# Designing a nanobody against the endoribonuclease YbeY

The surface this nanobody covers on YbeY, an endoribonuclease from unclassified Candidatus Dependentiae, is largely helical. It combines hydrophobic side chains and histidines with charged residues, several of them on neighboring loops. Every structure and binding outcome described here is a computer prediction, and none is a measurement.

Target sequence: MIFIKNSQKKIKIDINKIEQKLQKLLNFLKMKDFDVSLWFTTDTTIRKFNKKYRKKDKATDILSFPYHVHLKPGQKIEIKTEEDNNLGDIIISLKFVKKHSELDGVDFNLYINILLVHGIAHLLGYDHETDSDFKVMQKFEKSLLSEICGKN

Starting nanobody sequence: QVQLVESGGGSVQAGGSLRLSCAASGSTSSISGYGWFRQAPGKEREGVAALNVKNGLTYYADSVKGRFTVSLDNAKNTVYLQMNSLKPEDTALYYCAADTSGSLAMSLPEDYDYWGQGTQVTVSA

The two are predicted to dock like this:
């Protein structure tokens, strides 16, 4: 199930469309019964989390917190309790995304879609700590992005 | 833990071309993006061009669009700035920067964690 919290008021976003995109990603991954929490928040709030958990006292576009912290890419998730259906939490600052989409000349909706895909990949244990991890993550994220950006 | 070394700067007449290189070393697998910045005497450092390593998205300042091209040789951990149709206004100290945060933001100095020493580009009329 997709749980979305929106605690910022300045940037308009269609919560129903975001929920549908995330559910489509989970369905594509054959994980339709898993839970994902998404929080749209402010620069101030995401900065506090970035400082606390990443030791960087600045705002950012996205943070993600996997429930399955030892999961490796492609590894099957073992469900022992109801809580194990949880993939984790994604936090996005919409003000940061809007500002930087304009500064960088990147379409706002494309930026959001890339962040949703990146968040899901991170919750599933993908990262870019090595060259091989990077290529695997890149291919995985590209396939996910095609599911929510194109007709197919 | 990332070191960046720029090269390829020099003097050229207006209308000429230069290619800057930035060799990255150290923990290069953690780099998610590269940026090129410049600073002329008496001016603030400004973003010129940038490239996201993961998705290939690029940024160019309006003043350089169509003249400059950023590219990456990921196998060599080397980012390039091809500068064509150079103008006297392009005269500046050019810096390479690297981001290890994973953010998609590309155009501001605070988007980057590591910086090179800079290479001078001088364009004469």
């Amino acid at each position: 199930m997709i749980f979305i919290k929106n605690s910022q008021k300045k940037i308009k976003i269609d919560i129903n469309k975001i929920e549908q995109k995330l559910q489509k990603l989970l369905n594509f991954l054959k994980m339709k019964d898993f839970d994902v929490s998404l929080w749209f928040t402010t620069d101030t709030t995401i900065r506090k989390f970035n400082k606390k958990y990443r030791k960087k006292d600045k705002a950012t576009d996205i943070l993600s917190f996997p429930y399955h912290v030892h999961l490796k890419p492609g590894q099957k998730i073992e469900i022992k309790t109801e809580e194990d259906n949880n993939l984790g939490d994604i936090i996005i600052s919409l003000k940061f995304v809007k500002k930087h989409s304009e500064l960088d000349g990147v379409d706002f909706n494309l930026y959001i879609n890339i962040l949703l895909v990146h968040g899901i990949a991170h919750l599933l244990g993908y990262d870019h700590e090595t060259d091989s991890d990077f290529k695997v993550m890149q291919k995985f994220e590209k396939s996910l992005l095609s599911e929510i950006c194109g007709k197919n | 833990q990332v070191q960046l070394v720029e090269s390829g700067g020099g003097s050229v007449q207006a209308g000429g071309s230069l290619r800057l290189s930035c060799a990255a070393s150290g923990s290069t697998s953690s780099i998610s993006g590269y940026g090129w910045f410049r600073q002329a005497p008496g001016k603030e450092r400004e973003g010129v061009a940038a490239l996201n390593v993961k998705n290939g998205l690029t940024y160019y300042a309006d003043s350089v669009k169509g003249r400059f091209t950023v590219s990456l040789d990921n196998a060599k951990n080397t980012v390039y700035l091809q500068m064509n149709s150079l103008k006297p206004e392009d005269t500046a100290l050019y810096y390479c920067a690297a981001d290890t945060s994973g953010s998609l933001a590309m155009s501001l100095p605070e988007d980057y964690d590591y910086w090179g020493q800079g290479t001078q580009v001088t364009v004469s009329a």

Residues are numbered sequentially along each chain, without an antibody numbering scheme. The nanobody's binding loops are CDR1, CDR2 and CDR3. Each design makes replacements in the best nanobody so far, called the working design, and is compared with it.

1. What happens to affinity when L108F is introduced in CDR3, where the leucine rests against the target's H100 and L103? Predicted affinity falls sharply, and the working design is unchanged. No reliable binding arrangement emerges, so the new contacts are unknown. A rigid ring may fit this helical surface less well than leucine does.

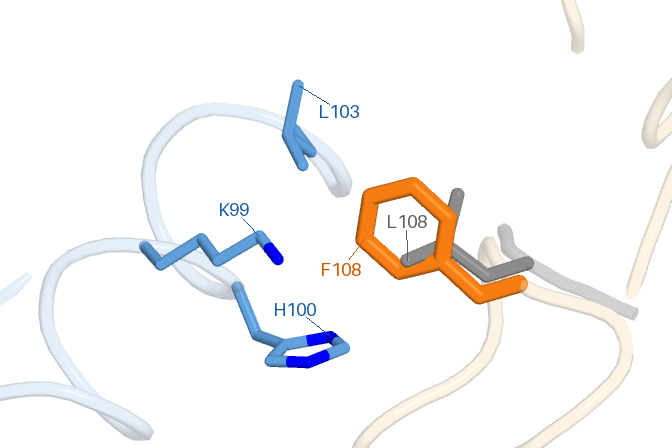
The binder's L108F beside target K99, H100 and L103, with the old side chain gray, the new one orange and target residues blue. Only one of the repeated predictions is pictured each time, with dashes for its possible hydrogen bonds; the text counts only contacts that most of the models share.

2. Is it correct to say that M106R with D111Q outperforms the working design, whose CDR3 uses M106 to press on and hydrogen-bond to target D104 while D111 grazes target H100? No, it is predicted to do far worse and is dropped. The nanobody cannot be placed with confidence, so no contacts explain the loss and neither replacement can be singled out.

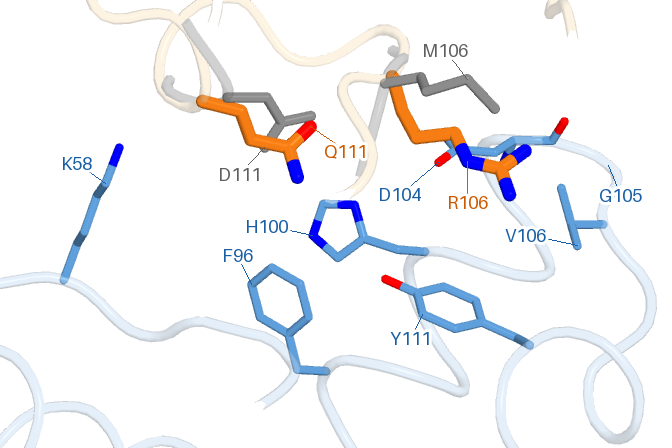
M106R and D111Q, laid onto the earlier design's pose, with target residues including K58, H100 and D104.

3. Are V53F, S103R and E110D together good or bad for binding? In CDR2, V53 lies against target F134, while in CDR3, S103 hydrogen-bonds to target D61 and E110 makes a backbone hydrogen bond to target K58. The set is very bad for predicted binding and is discarded. It yields no dependable complex to inspect, though two much larger side chains could plausibly crowd the interface.

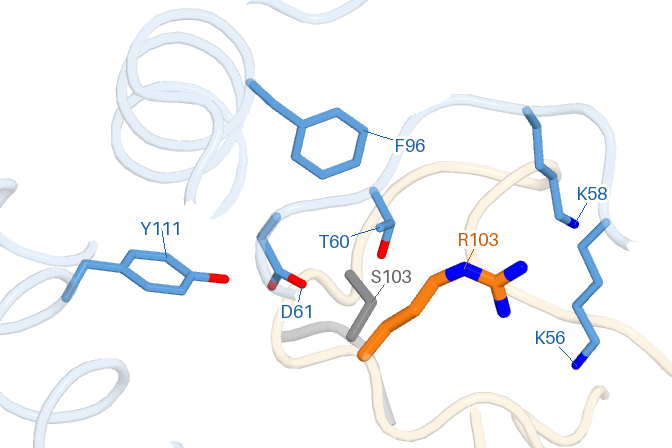
S103R with surrounding target residues, including K58, T60, D61 and F96.

4. Do S30K, L104F and L108Y weaken or strengthen the grip? S30 in CDR1 brushes target H128. In CDR3, L104 sits against target Y111, I114 and L115, and L108 against target H100 and L103. The replacements greatly weaken the modelled grip and are not kept. K30 finds no lasting partner, F104 adds target H118, Y108 adds target K99, and the binder's S103 loses its hydrogen bond to D61. The larger rings touch more of the target but may push CDR3 out of position.

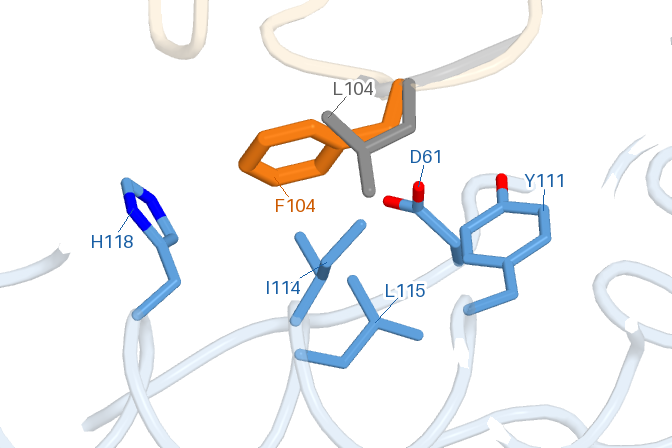
L104F among target D61, Y111, I114, L115 and H118.

5. What happens to affinity with V53I and K54R in CDR2, where both old residues lean on target F134 and K54 also hydrogen-bonds to target H118 and Q138? Predicted affinity rises, and this becomes the working design. The earlier contacts survive, I53 gains a backbone hydrogen bond to Q138, and R54 now packs against H118. Slightly larger side chains of the same character probably fill this site better, although their separate contributions are unknown.

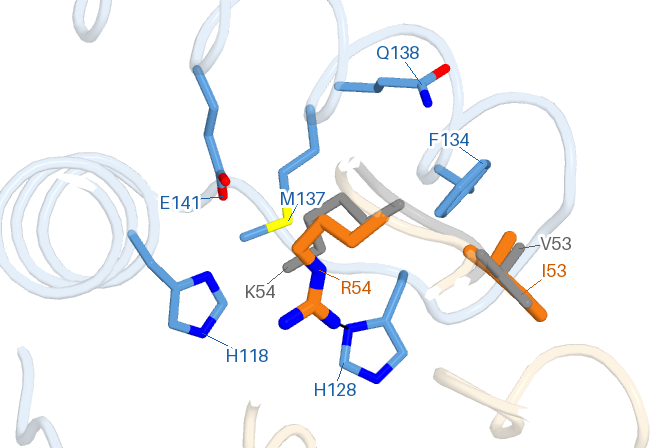
V53I and K54R with target H118, H128, F134, M137, Q138 and E141.

6. Does a design with S32D in CDR1 and S101G and G102L in CDR3 outperform the working design, where S32 and G102 have no regular partner and S101 just reaches target K56? No, predicted performance is on par, so the working design stays. D32 hydrogen-bonds to target H128, and G101 makes a backbone hydrogen bond to the target's own R54. L102 lightly touches target R54, D61, I62 and H118. The new hydrogen bonds may only repay the cost of taking polar groups out of water.

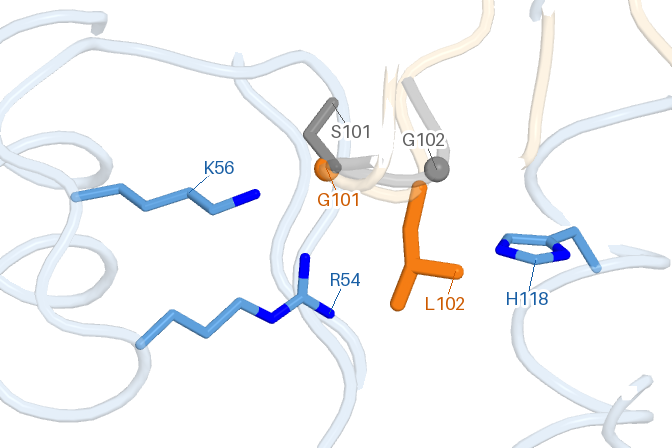
G102L and S101G near the target's R54, K56 and H118.

7. Is the combination of L57W, L104F and A105K good or bad for binding? L57 in CDR2 meets target V106. In CDR3, L104 occupies the target's Y111, I114 and L115 patch, and A105 nestles against target F96 and H100 with a backbone hydrogen bond to Y111. The computed effect is very bad, and the design is set aside. No trustworthy placement is found. One possible cause is too much bulk, with an added charge, on a mostly hydrophobic surface.

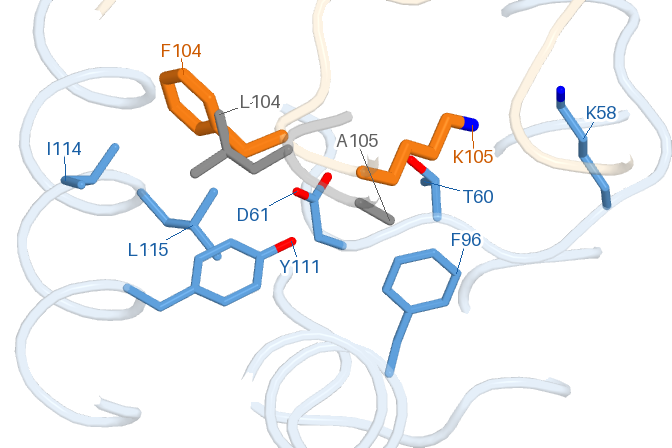
L104F and A105K with target residues including D61, F96, Y111, I114 and L115.

8. Would T28G, N55A and G102L loosen or tighten the hold, given that T28 in CDR1 and G102 in CDR3 lack stable contacts and N55 in CDR2 skims target I114? They tighten it in the prediction, and all three enter the working design. L102 settles against target H122, G28 grazes target E129, and A55 grazes I114 and H118. The binder's S30 now packs against and hydrogen-bonds to target H128, while its S29 and R54 lose hydrogen bonds to E129 and Q138, respectively. The leucine's packing may help, but it cannot take sole credit, and G102L brings no net gain in design 6.

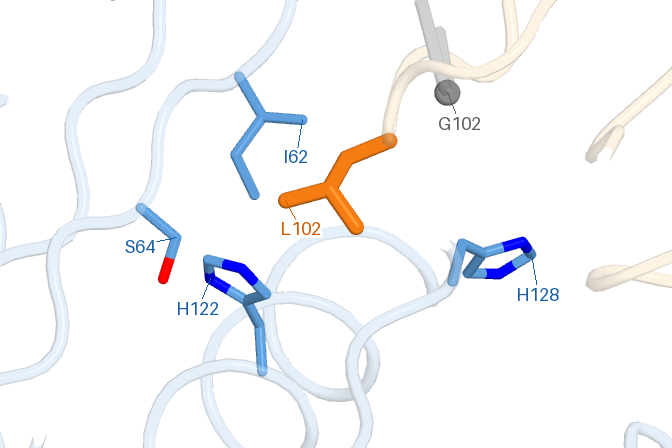
G102L with target I62, S64, H122 and H128.

9. How does affinity respond to S103Q and D113L in CDR3, where S103 hydrogen-bonds to target D61 and D113 forms salt bridges with target K56 and K58? Computed affinity drops steeply, and neither replacement is kept. Q103 hydrogen-bonds to target T60 instead and lies against D61 and F96, while the binder's L104 gains contact with H118. L113 has no steady partner. Losing the salt bridges is a likely cost, though the redirected hydrogen bond may matter too.

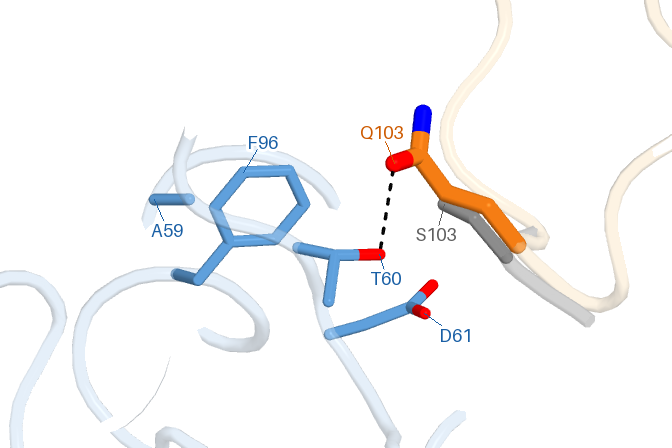
S103Q beside target A59, T60, D61 and F96.

10. Is it correct that S101G alone, replacing a CDR3 serine in faint contact with target K56, outperforms the working design? Yes, it is predicted to bind better and becomes the working design. G101 has no persistent contact itself, but its neighbor L102 gains a backbone hydrogen bond to target H118. Glycine allows backbone angles that serine disfavors, which may let the loop settle. The benefit seems to depend on context, since design 6 includes this replacement and only breaks even.

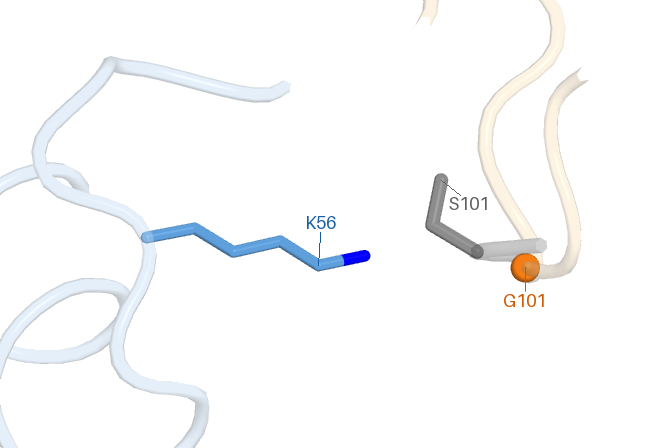
S101G and target K56.

11. Is T100L good or bad for binding, at a CDR3 position where threonine only brushes target H128? It is neither, according to the prediction, and T100 stays. Leucine makes the same glancing contact, so its extra hydrophobic surface probably finds little to cover.

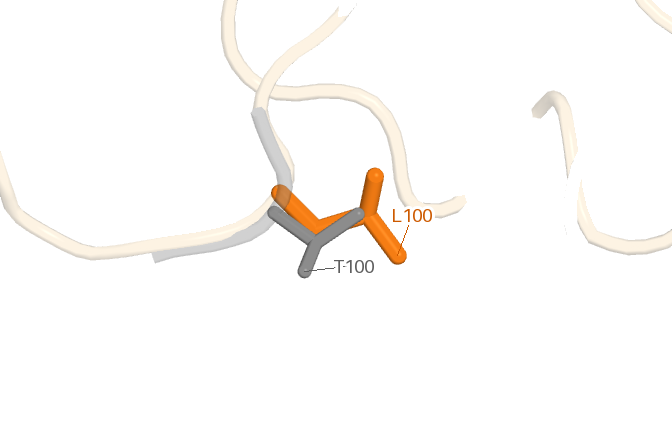
T100L, with no target residue near enough to be drawn.

12. Does T100I, replacing that same threonine at the edge of target H128, weaken or strengthen the grip? The expected grip is essentially unchanged, and the working design keeps T100. Isoleucine makes no consistent contact. Together with the leucine result, this suggests that the side chain here contributes little to the interface.

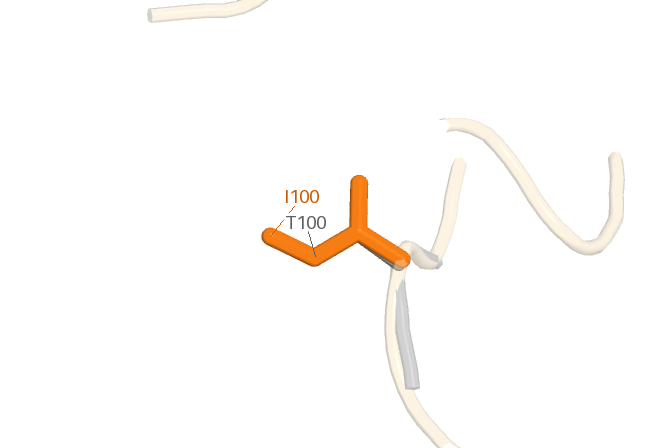
T100I, with no target residue within drawing range.

13. What happens to affinity with R54F in CDR2 and L102G in CDR3? The binder's R54 now lies along target H118, F134, M137 and E141, forming a salt bridge with E141, while L102 touches target H122 and makes its backbone bond to H118. Predicted affinity falls, and the pair is dropped. F54 contacts H118, H128 and M137 but cannot form a salt bridge. G102 only grazes H118, although G101 gains a backbone hydrogen bond to the target's R54. The lost charge pair, the lost leucine contacts or both could be responsible.

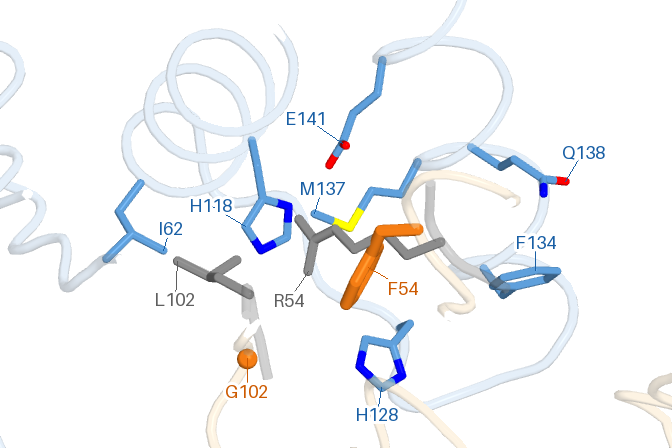
R54F and L102G with target residues including H118, H128, F134, M137 and E141.

14. Is it fair to say that A55S with M106R outperforms the working design, where A55 in CDR2 rests on target I114 and M106 in CDR3 meets target D104 through packing and a backbone hydrogen bond? No, it is predicted to underperform and is not adopted. Both positions keep their contacts, and R106 adds a salt bridge to D104. The binder's I31 gains a bond to target H128, as do D99 and T100 to target K56. However, its I53 and L102 lose their backbone bonds to Q138 and H118, and its R54 leaves F134. Gains on one side may be shifting the nanobody away from useful contacts on the other.

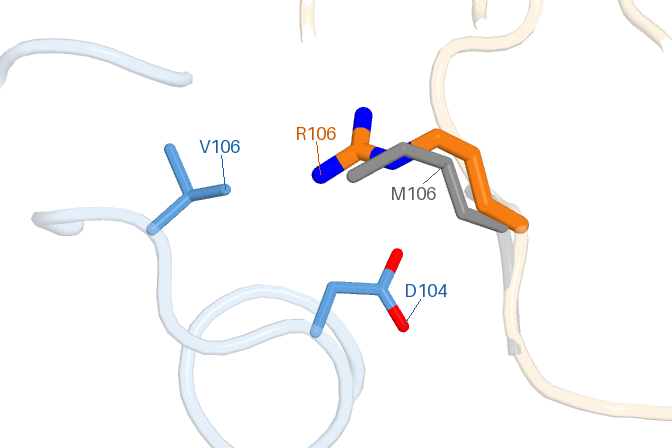
M106R beside target D104 and V106.

15. Are S30Y in CDR1 and L104Y in CDR3 good or bad for binding, when S30 engages target H128 and E129 and L104 sits against target Y111, I114 and L115? They are very bad for modelled binding, and the working design stands. Y30 moves to target D131 and F134, while Y104 keeps the leucine's contacts and adds H118. The binder's R54 gains a hydrogen bond to H118 but leaves M137, and L102 loses its H118 bond and H122 packing. The rings may be displacing their neighbors, though neither is tested alone.

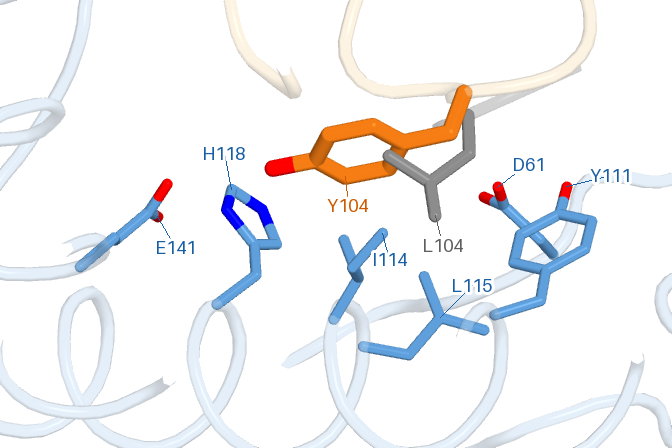
L104Y among target D61, Y111, I114, L115, H118 and E141.

16. Do I53L, Y59K and S107Y weaken or strengthen the hold? In CDR2, I53 contacts target F134 and Q138, and Y59 rests on target D104, which S107 in CDR3 holds through backbone and side-chain hydrogen bonds. The predicted hold is much weaker, and none of the three is kept. L53 preserves the old contacts, and K59 stays on D104 while bonding to the backbone of target L103. Y107 touches L103 but loses the side-chain bond to D104. That loss is a plausible cause, and extra contacts from the binder's S30 to H128 and L104 to H118 do not rescue the design.

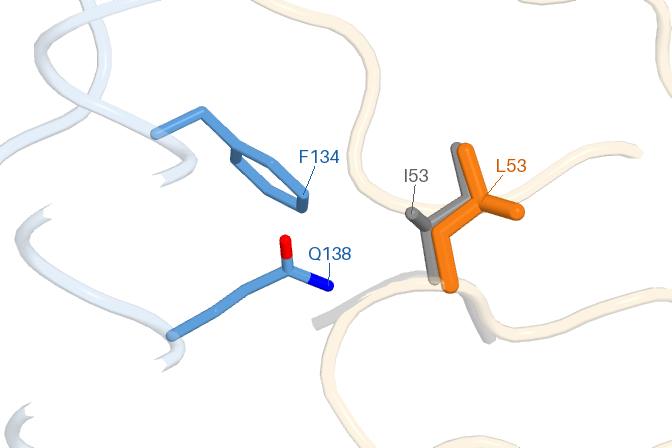
I53L with target F134 and Q138.

The best design overall is design 10, which carries T28G, V53I, K54R, N55A, S101G and G102L. It is predicted to bind far better than the starting nanobody, and its interface is modelled with confidence.

Final nanobody sequence: QVQLVESGGGSVQAGGSLRLSCAASGSGSSISGYGWFRQAPGKEREGVAALNIRAGLTYYADSVKGRFTVSLDNAKNTVYLQMNSLKPEDTALYYCAADTGLSLAMSLPEDYDYWGQGTQVTVSA

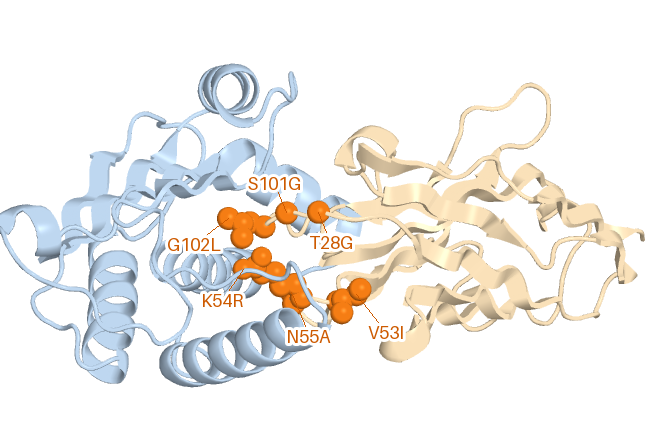
The whole final complex, with the target pale blue, the binder pale orange and side chains that differ from the start shown as orange spheres.

What does this target want from a binder? The predictions favor an interface carried by CDR3 and CDR2, with S30 of CDR1 against target H128 and E129. In CDR3 they favor nonaromatic hydrophobic side chains: L102 on target H122, L104 on Y111, I114 and L115, a small A105 on F96 and H100, and L108 on H100 and L103. A flexible G101 appears to help seat this loop. Short polar residues of the binder meet the target's charges, with S103 at D61, S107 at D104 and an acidic D113 at K56 and K58.

In CDR2, the predictions favor hydrophobic I53 on target F134, A55 and L57 near target I114, and a long, positive R54 that reaches target E141. They disfavor phenylalanine at binder position 108. They also disfavor every tested combination that puts a ring at 104 or arginine at 106, enlarges S103 or S107, or removes the charge at 54 or 113, although these warnings rest on grouped replacements. Extra contacts are a poor guide by themselves, since several designs gain them while disturbing existing ones and are predicted to bind worse.